Interviewer: Proline, with its rigid nonpolar ring, stands out at this site on a GNAT family acetyltransferase from Corynebacterium.

The target sequence is: MLETLWPPSTLQIRAGGLRIVAITDEHLPHVCTITFADIYGDTIPDHAFTWLFTSTPVAAAQFRWSNRANMSSKKWSLDLAAFNEHTGEFIGAIDLRATNFATTRCISTGSWVLHKHQGRGYGTTIRRAICEYGLVTLGATVMQTVWIAGNHASAAVSAKVGYRVVESVTAPAGPNGTPLPAVLAELRRDDYTPNPDVVITGHTPSLHEFLTGERPGPAPSE

The starting minibinder, of 66 residues, is: GPMTFDEAYDILEANPDYTSPEAEEVIRYWLLSNGLDSDDDEDADDQVRRFLRAMQVVFGFQYKPN

A model of the two together, with the target as the first chain:
């Protein structure tokens, strides 16, 4: 029933022992009640996500509901959660965002992994999985991401995935949202080799149209 | 005290014209409050542009240059 009201609800992306799904209300406690220590441990880096210090759980949930409610093919933020496929344990969160995708063919992404699960390759696995979904399934020509200069973990993951730095930018970080030097990096479809180890199910014609604005061909409904 | 990022974000999100003098003034004041030295107007304008570029990528803000 939810799938007829909100097409992302059927999406599953599996890779490397992870199952990545669109965030619905049952997932909100995982992403809305975390603390900075859940991501960063005992030490707050200069590049820490600002929202970890300023959002209440209610405000974080309202932000997620707003993203879901305002999705259209002109502009969307698709919020995803990653789980260990075997234990069901929550691993981390991802967002994919697009503006005017039918024309731009550009998807930007952010992600994080719980501190207790870091150092196990999950960040790289997640980024490879969503790049496969974006570049191959959705037909993006470019995936974009931003990280604060000095966020060496994000730089390392992005390099492993194949992103290249293309622009210097300024982005907010830390408890006060301090504007810091940052980089914009891209992975272009022309430089990307499809990864058959990423298994995508539940990408229906309705979901495809919902995100890309492309009408499905004349085919029977599922 | 100085304007927080959340206060700046709320003003920008509520402003239908991100190129308006009000939106640019908010960004400039926020950057100045957080250590931007902008005796050089071109450097300040460049920092505003760099911030808006990141906001477009990270948060999906619509930016309409003059």

How are candidates judged?

Designer: Structures and outcomes alike are computed, not measured, with each effect coming from a comparison of predicted interfaces.

Interviewer: The first candidate changes the binder's leucine 36 to phenylalanine and alanine 54 to methionine. What happens?

Designer: It is a large predicted gain and becomes the running best. The starting design has no reliable placement on the target. Now Met54, in the binder's third helix, lies against target strand residues Val169, Thr170 and Ala171, while the binder's loop residue Phe36 grazes target Pro179. Methionine plausibly covers surface that alanine cannot reach, but neither mutation can be credited alone.

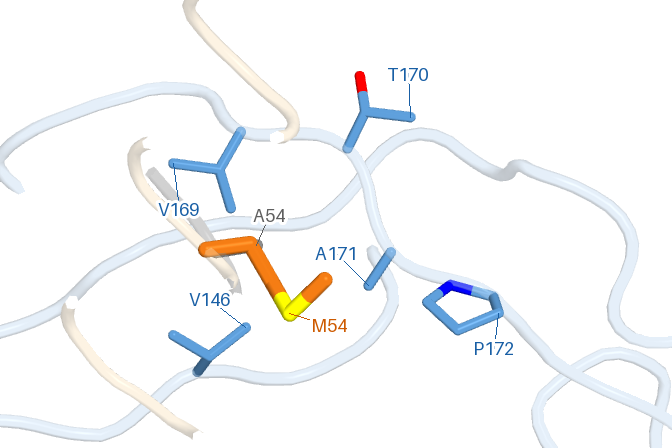
Alanine 54 to methionine, with the old side chain gray, the new one orange, and target Val146 and Val169 through Pro172 blue. Only one of the repeated predictions is pictured each time, with dashes for its possible hydrogen bonds; only those that persist from model to model count as bonds in the text.

Interviewer: With both carried forward, what about glutamine 47 to isoleucine?

Designer: That is inferior by the score. Gln47, in the binder's third helix, hydrogen bonds to target Thr170. Isoleucine has no polar side-chain group and only brushes it. Binder Phe36 settles against target Pro179, apparently without compensating.

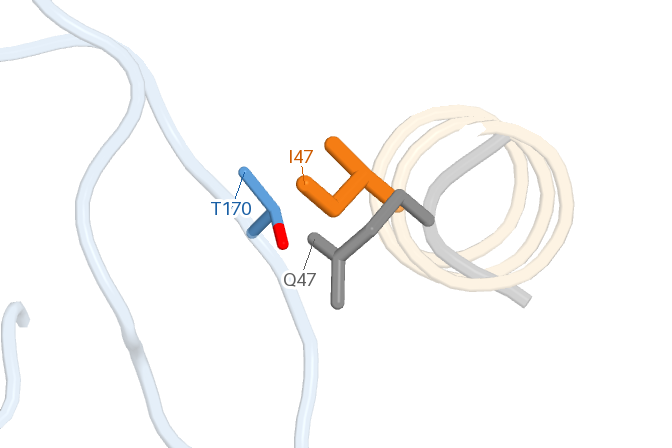
Glutamine 47 to isoleucine, beside target Thr170.

Interviewer: And tryptophan 30 to phenylalanine with methionine 54 to glutamate?

Designer: The pair is predicted to be severely damaging. In the running best, second-helix Trp30 rests on target Pro172 and Pro179, and Met54 covers the target strand. This candidate cannot be placed reliably. A smaller ring or a charge against nonpolar surface could each be responsible.

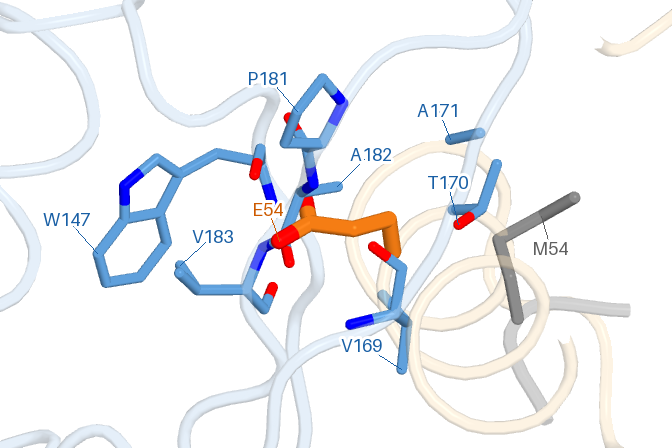
Methionine 54 to glutamate, overlaid on the earlier pose near target Val169, Thr170 and Ala171.

Interviewer: How does asparagine 34 to leucine fare?

Designer: It is expected to be a weaker binder. Either side chain reaches target Pro179 from the second helix, but the surroundings shift. Binder Ser33 replaces Leu31 against that proline, and binder Arg50 loses its backbone hydrogen bond with target Thr170, which may explain the cost.

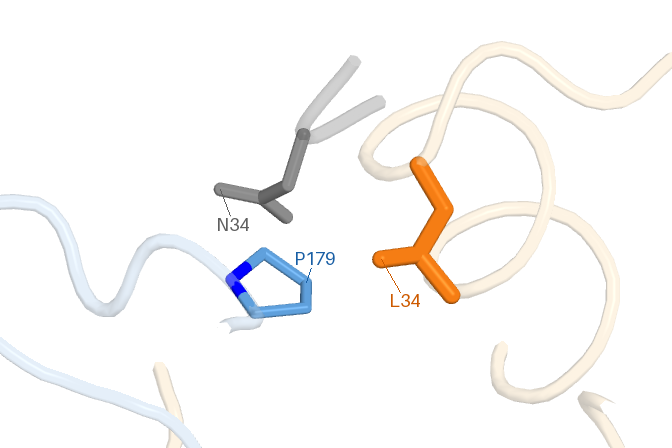
Asparagine 34 to leucine near target Pro179, with the old binder overlaid on the new pose.

Interviewer: What about phenylalanine 5 to tryptophan with phenylalanine 36 to threonine?

Designer: That is a large predicted loss. Phe5, in the binder's first helix, sits against target Pro172, and Phe36 skims target Pro179. With both replaced, no dependable complex emerges. Added bulk at one position or the missing ring at the other might spoil the fit.

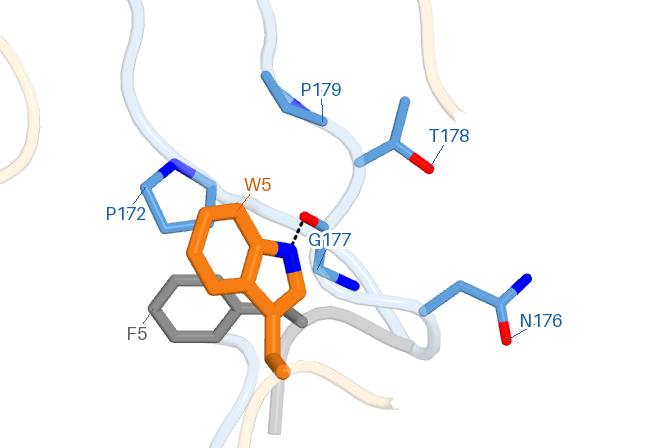
Phenylalanine 5 to tryptophan, with target Pro172 and Asn176 through Pro179.

Interviewer: And glutamine 62 to glutamate?

Designer: It is predicted to be neutral, so the running best keeps glutamine. Either residue in this binder loop only brushes target Thr99 and Asn100, probably too lightly for the charge to matter.

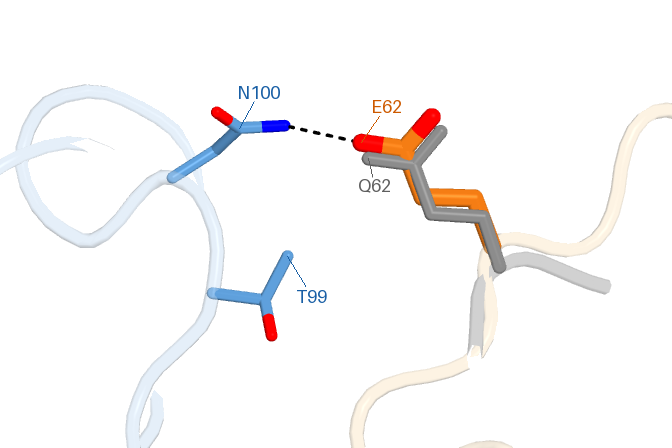
Glutamine 62 to glutamate, beside target Thr99 and Asn100.

Interviewer: What comes of aspartate 6 to proline with arginine 50 to serine?

Designer: Together they are predicted to be strongly deleterious. Binder Asp6 lightly touches target Thr54. Arg50, in the third helix, lies along target Ser168, Val169 and Thr170, bonding backbone to backbone with the last. After the mutations, the placement is uncertain. Proline may disturb the first helix and serine offers little packing surface, but their effects cannot be separated.

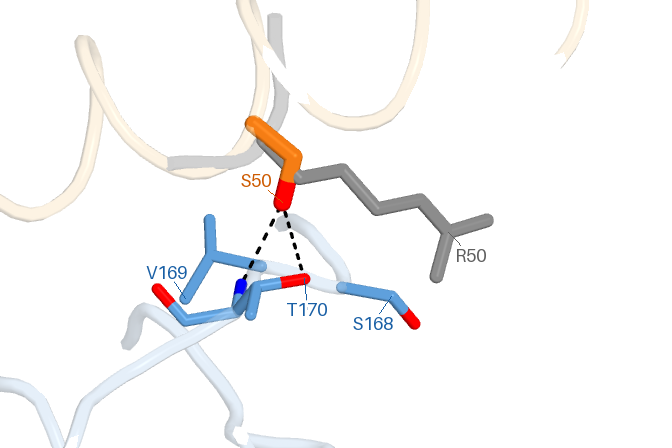
Arginine 50 to serine, with target Ser168, Val169 and Thr170.

Interviewer: Suppose the mutation is phenylalanine 5 to arginine?

Designer: The candidate is far inferior by the score. A flexible, charged side chain replaces the ring against target Pro172, and the binder has no convincing position. That suggests this proline favors a nonpolar partner.

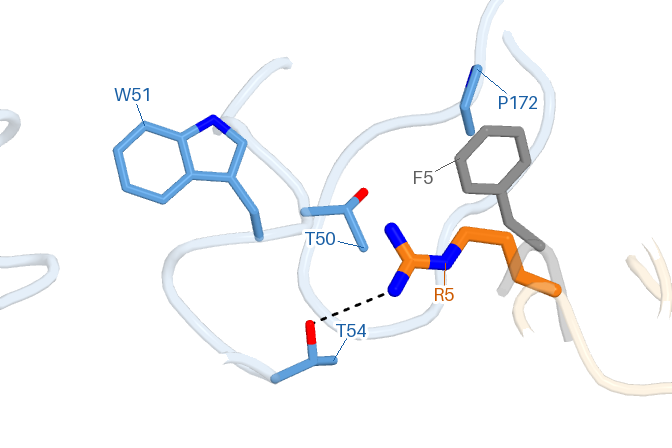
Phenylalanine 5 to arginine, with target Thr50, Trp51, Thr54 and Pro172.

Interviewer: And phenylalanine 5 to methionine?

Designer: It is a predicted loss, though a smaller one. Methionine still meets target Pro172, so nonpolar contact alone seems insufficient. Phenylalanine's flat face may fit the proline ring better.

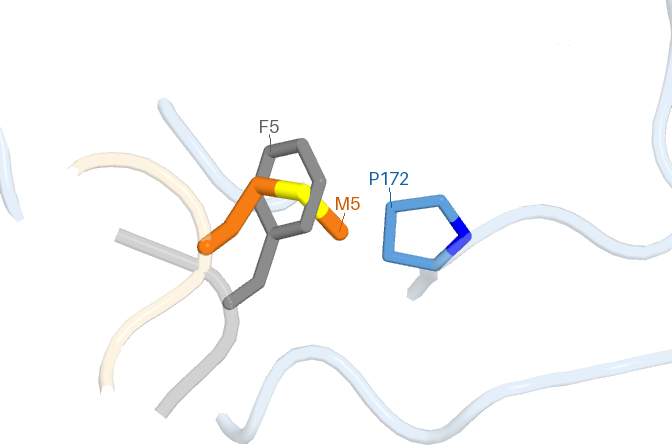
Phenylalanine 5 to methionine, beside target Pro172.

Interviewer: What does arginine 50 to valine do?

Designer: It is predicted to be very damaging. Where arginine lines the target strand from Ser168 to Thr170, valine leaves no trustworthy arrangement. Short and branched near the backbone, it probably lacks the reach and suits the helix less well.

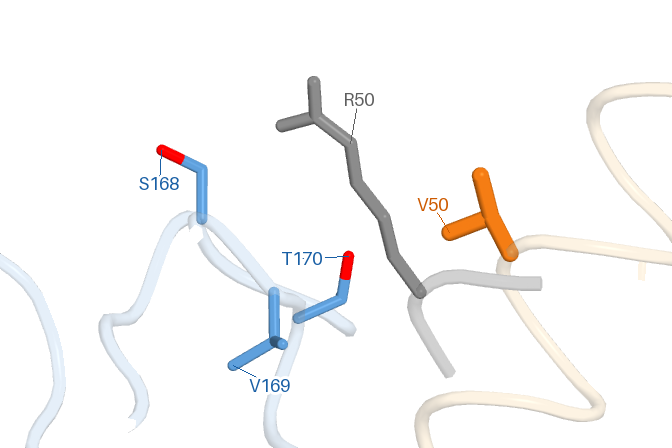
Arginine 50 to valine, with target Ser168, Val169 and Thr170.

Interviewer: And arginine 50 to histidine?

Designer: This is expected to be a weaker binder than the running best. Histidine keeps the same packing partners and the backbone bond with target Thr170, so the contacts do not explain the drop.

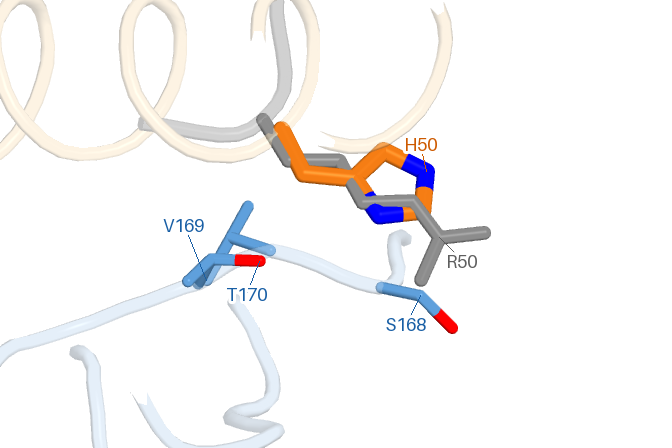
Arginine 50 to histidine, with target Ser168, Val169 and Thr170.

Interviewer: How about asparagine 34 to isoleucine with phenylalanine 36 to aspartate?

Designer: A large predicted loss follows. Both original residues touch target Pro179, Phe36 only lightly, and the candidate cannot be positioned with confidence. A branched residue in the helix, a charge near the proline, or both may be unfavorable.

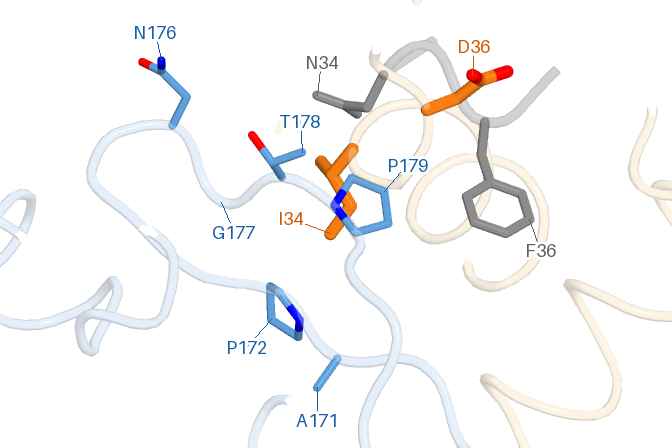
Asparagine 34 to isoleucine and phenylalanine 36 to aspartate, overlaid on the earlier pose near target Pro172, Thr178 and Pro179.

Interviewer: What about phenylalanine 51 to tryptophan?

Designer: It is predicted to be highly deleterious. Phe51, in the binder's third helix, just reaches target Thr170, whereas tryptophan presses on both Thr170 and Pro172. However, binder Trp30 leaves that proline, and Arg50 loses its backbone bond to the target. The bigger ring may wedge its neighbors away.

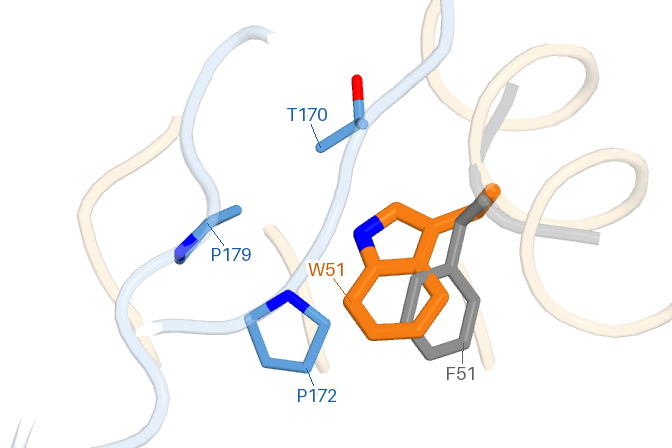
Phenylalanine 51 to tryptophan, with target Thr170, Pro172 and Pro179.

Interviewer: And serine 20 to isoleucine?

Designer: That is superior by the score and becomes the running best. Neither residue at this second-helix position contacts the target consistently, so the effect is presumably indirect. Binder Phe36 now rests on target Pro179, and Phe51 on target Thr170 and Ala171. Meanwhile, binder Trp30 and Asn34 give up packing against target Pro172 and Pro179, respectively.

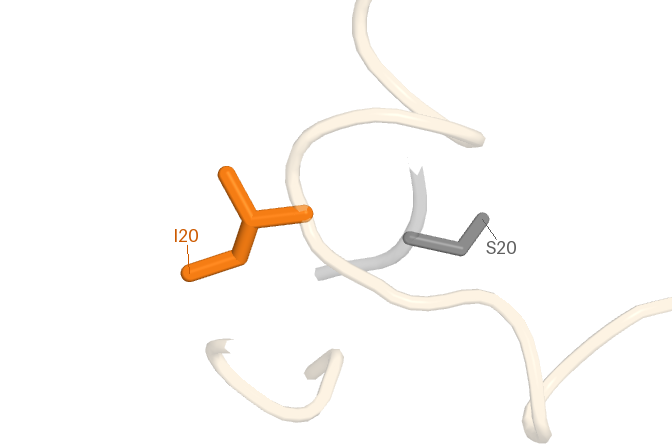
Serine 20 to isoleucine, with no target residue near enough to draw.

Interviewer: Building on that, what about aspartate 37 to isoleucine?

Designer: It is predicted to be beneficial and is carried forward. It removes a negative charge from a binder loop, but neither residue steadily touches the target, so the contacts leave the gain unexplained.

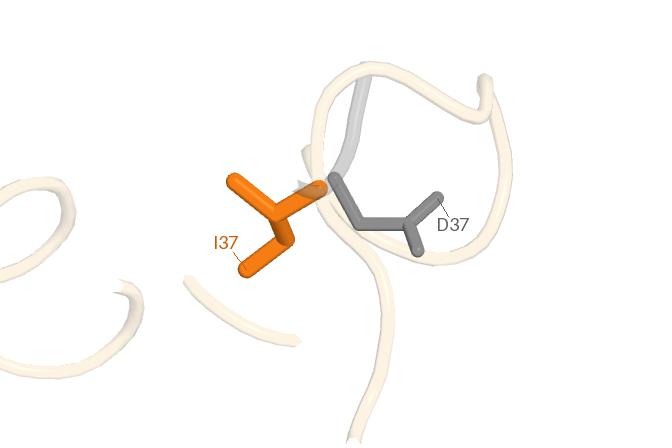
Aspartate 37 to isoleucine, with no target residue near enough to draw.

Interviewer: Which candidate is best overall?

Designer: That last one, a large predicted gain over the start, carrying Ile20, Phe36, Ile37 and Met54.

Its sequence is: GPMTFDEAYDILEANPDYTIPEAEEVIRYWLLSNGFISDDDEDADDQVRRFLRMMQVVFGFQYKPN

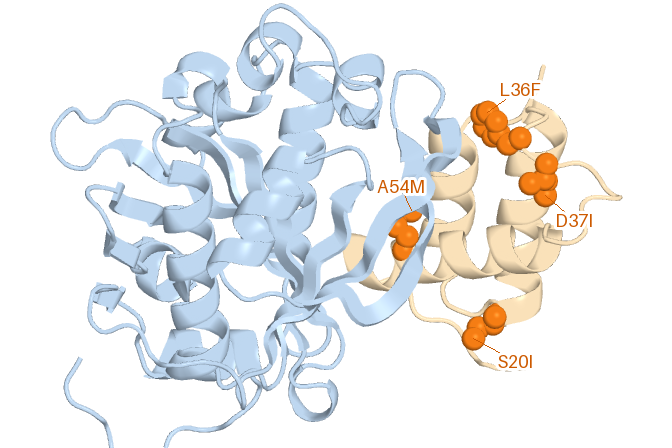
The final complex, with the target pale blue, the binder pale orange, and side chains that differ from the start as orange spheres.

Interviewer: So what does this target want from a binder?

Designer: The predictions favor a helix laid along the target strand from Glu167 to Pro172. Binder Arg50 supplies a long side chain and a backbone bond to target Thr170, while Phe51 and Met54 supply nonpolar packing. Phenylalanine seems to suit the target's prolines, with binder Phe5 on Pro172 and Phe36, joined by Leu31, on Pro179. Isoleucine is favored at binder positions 20 and 37, outside the contact surface.

Polar contacts complete the final model, though no candidate isolates their value. Binder Arg53 forms a salt bridge with target Glu167, and Asp6 hydrogen bonds to target Thr54. The backbones of binder Val57, Val58 and Gly60 bond to target Ser108, Arg97 and Thr99, respectively.

In the binder, the predictions disfavor arginine or methionine at 5, leucine at 34, isoleucine at 47, valine or histidine at 50, and tryptophan at 51. They favor nonpolar side chains sized to fit while preserving the backbone bond to target Thr170.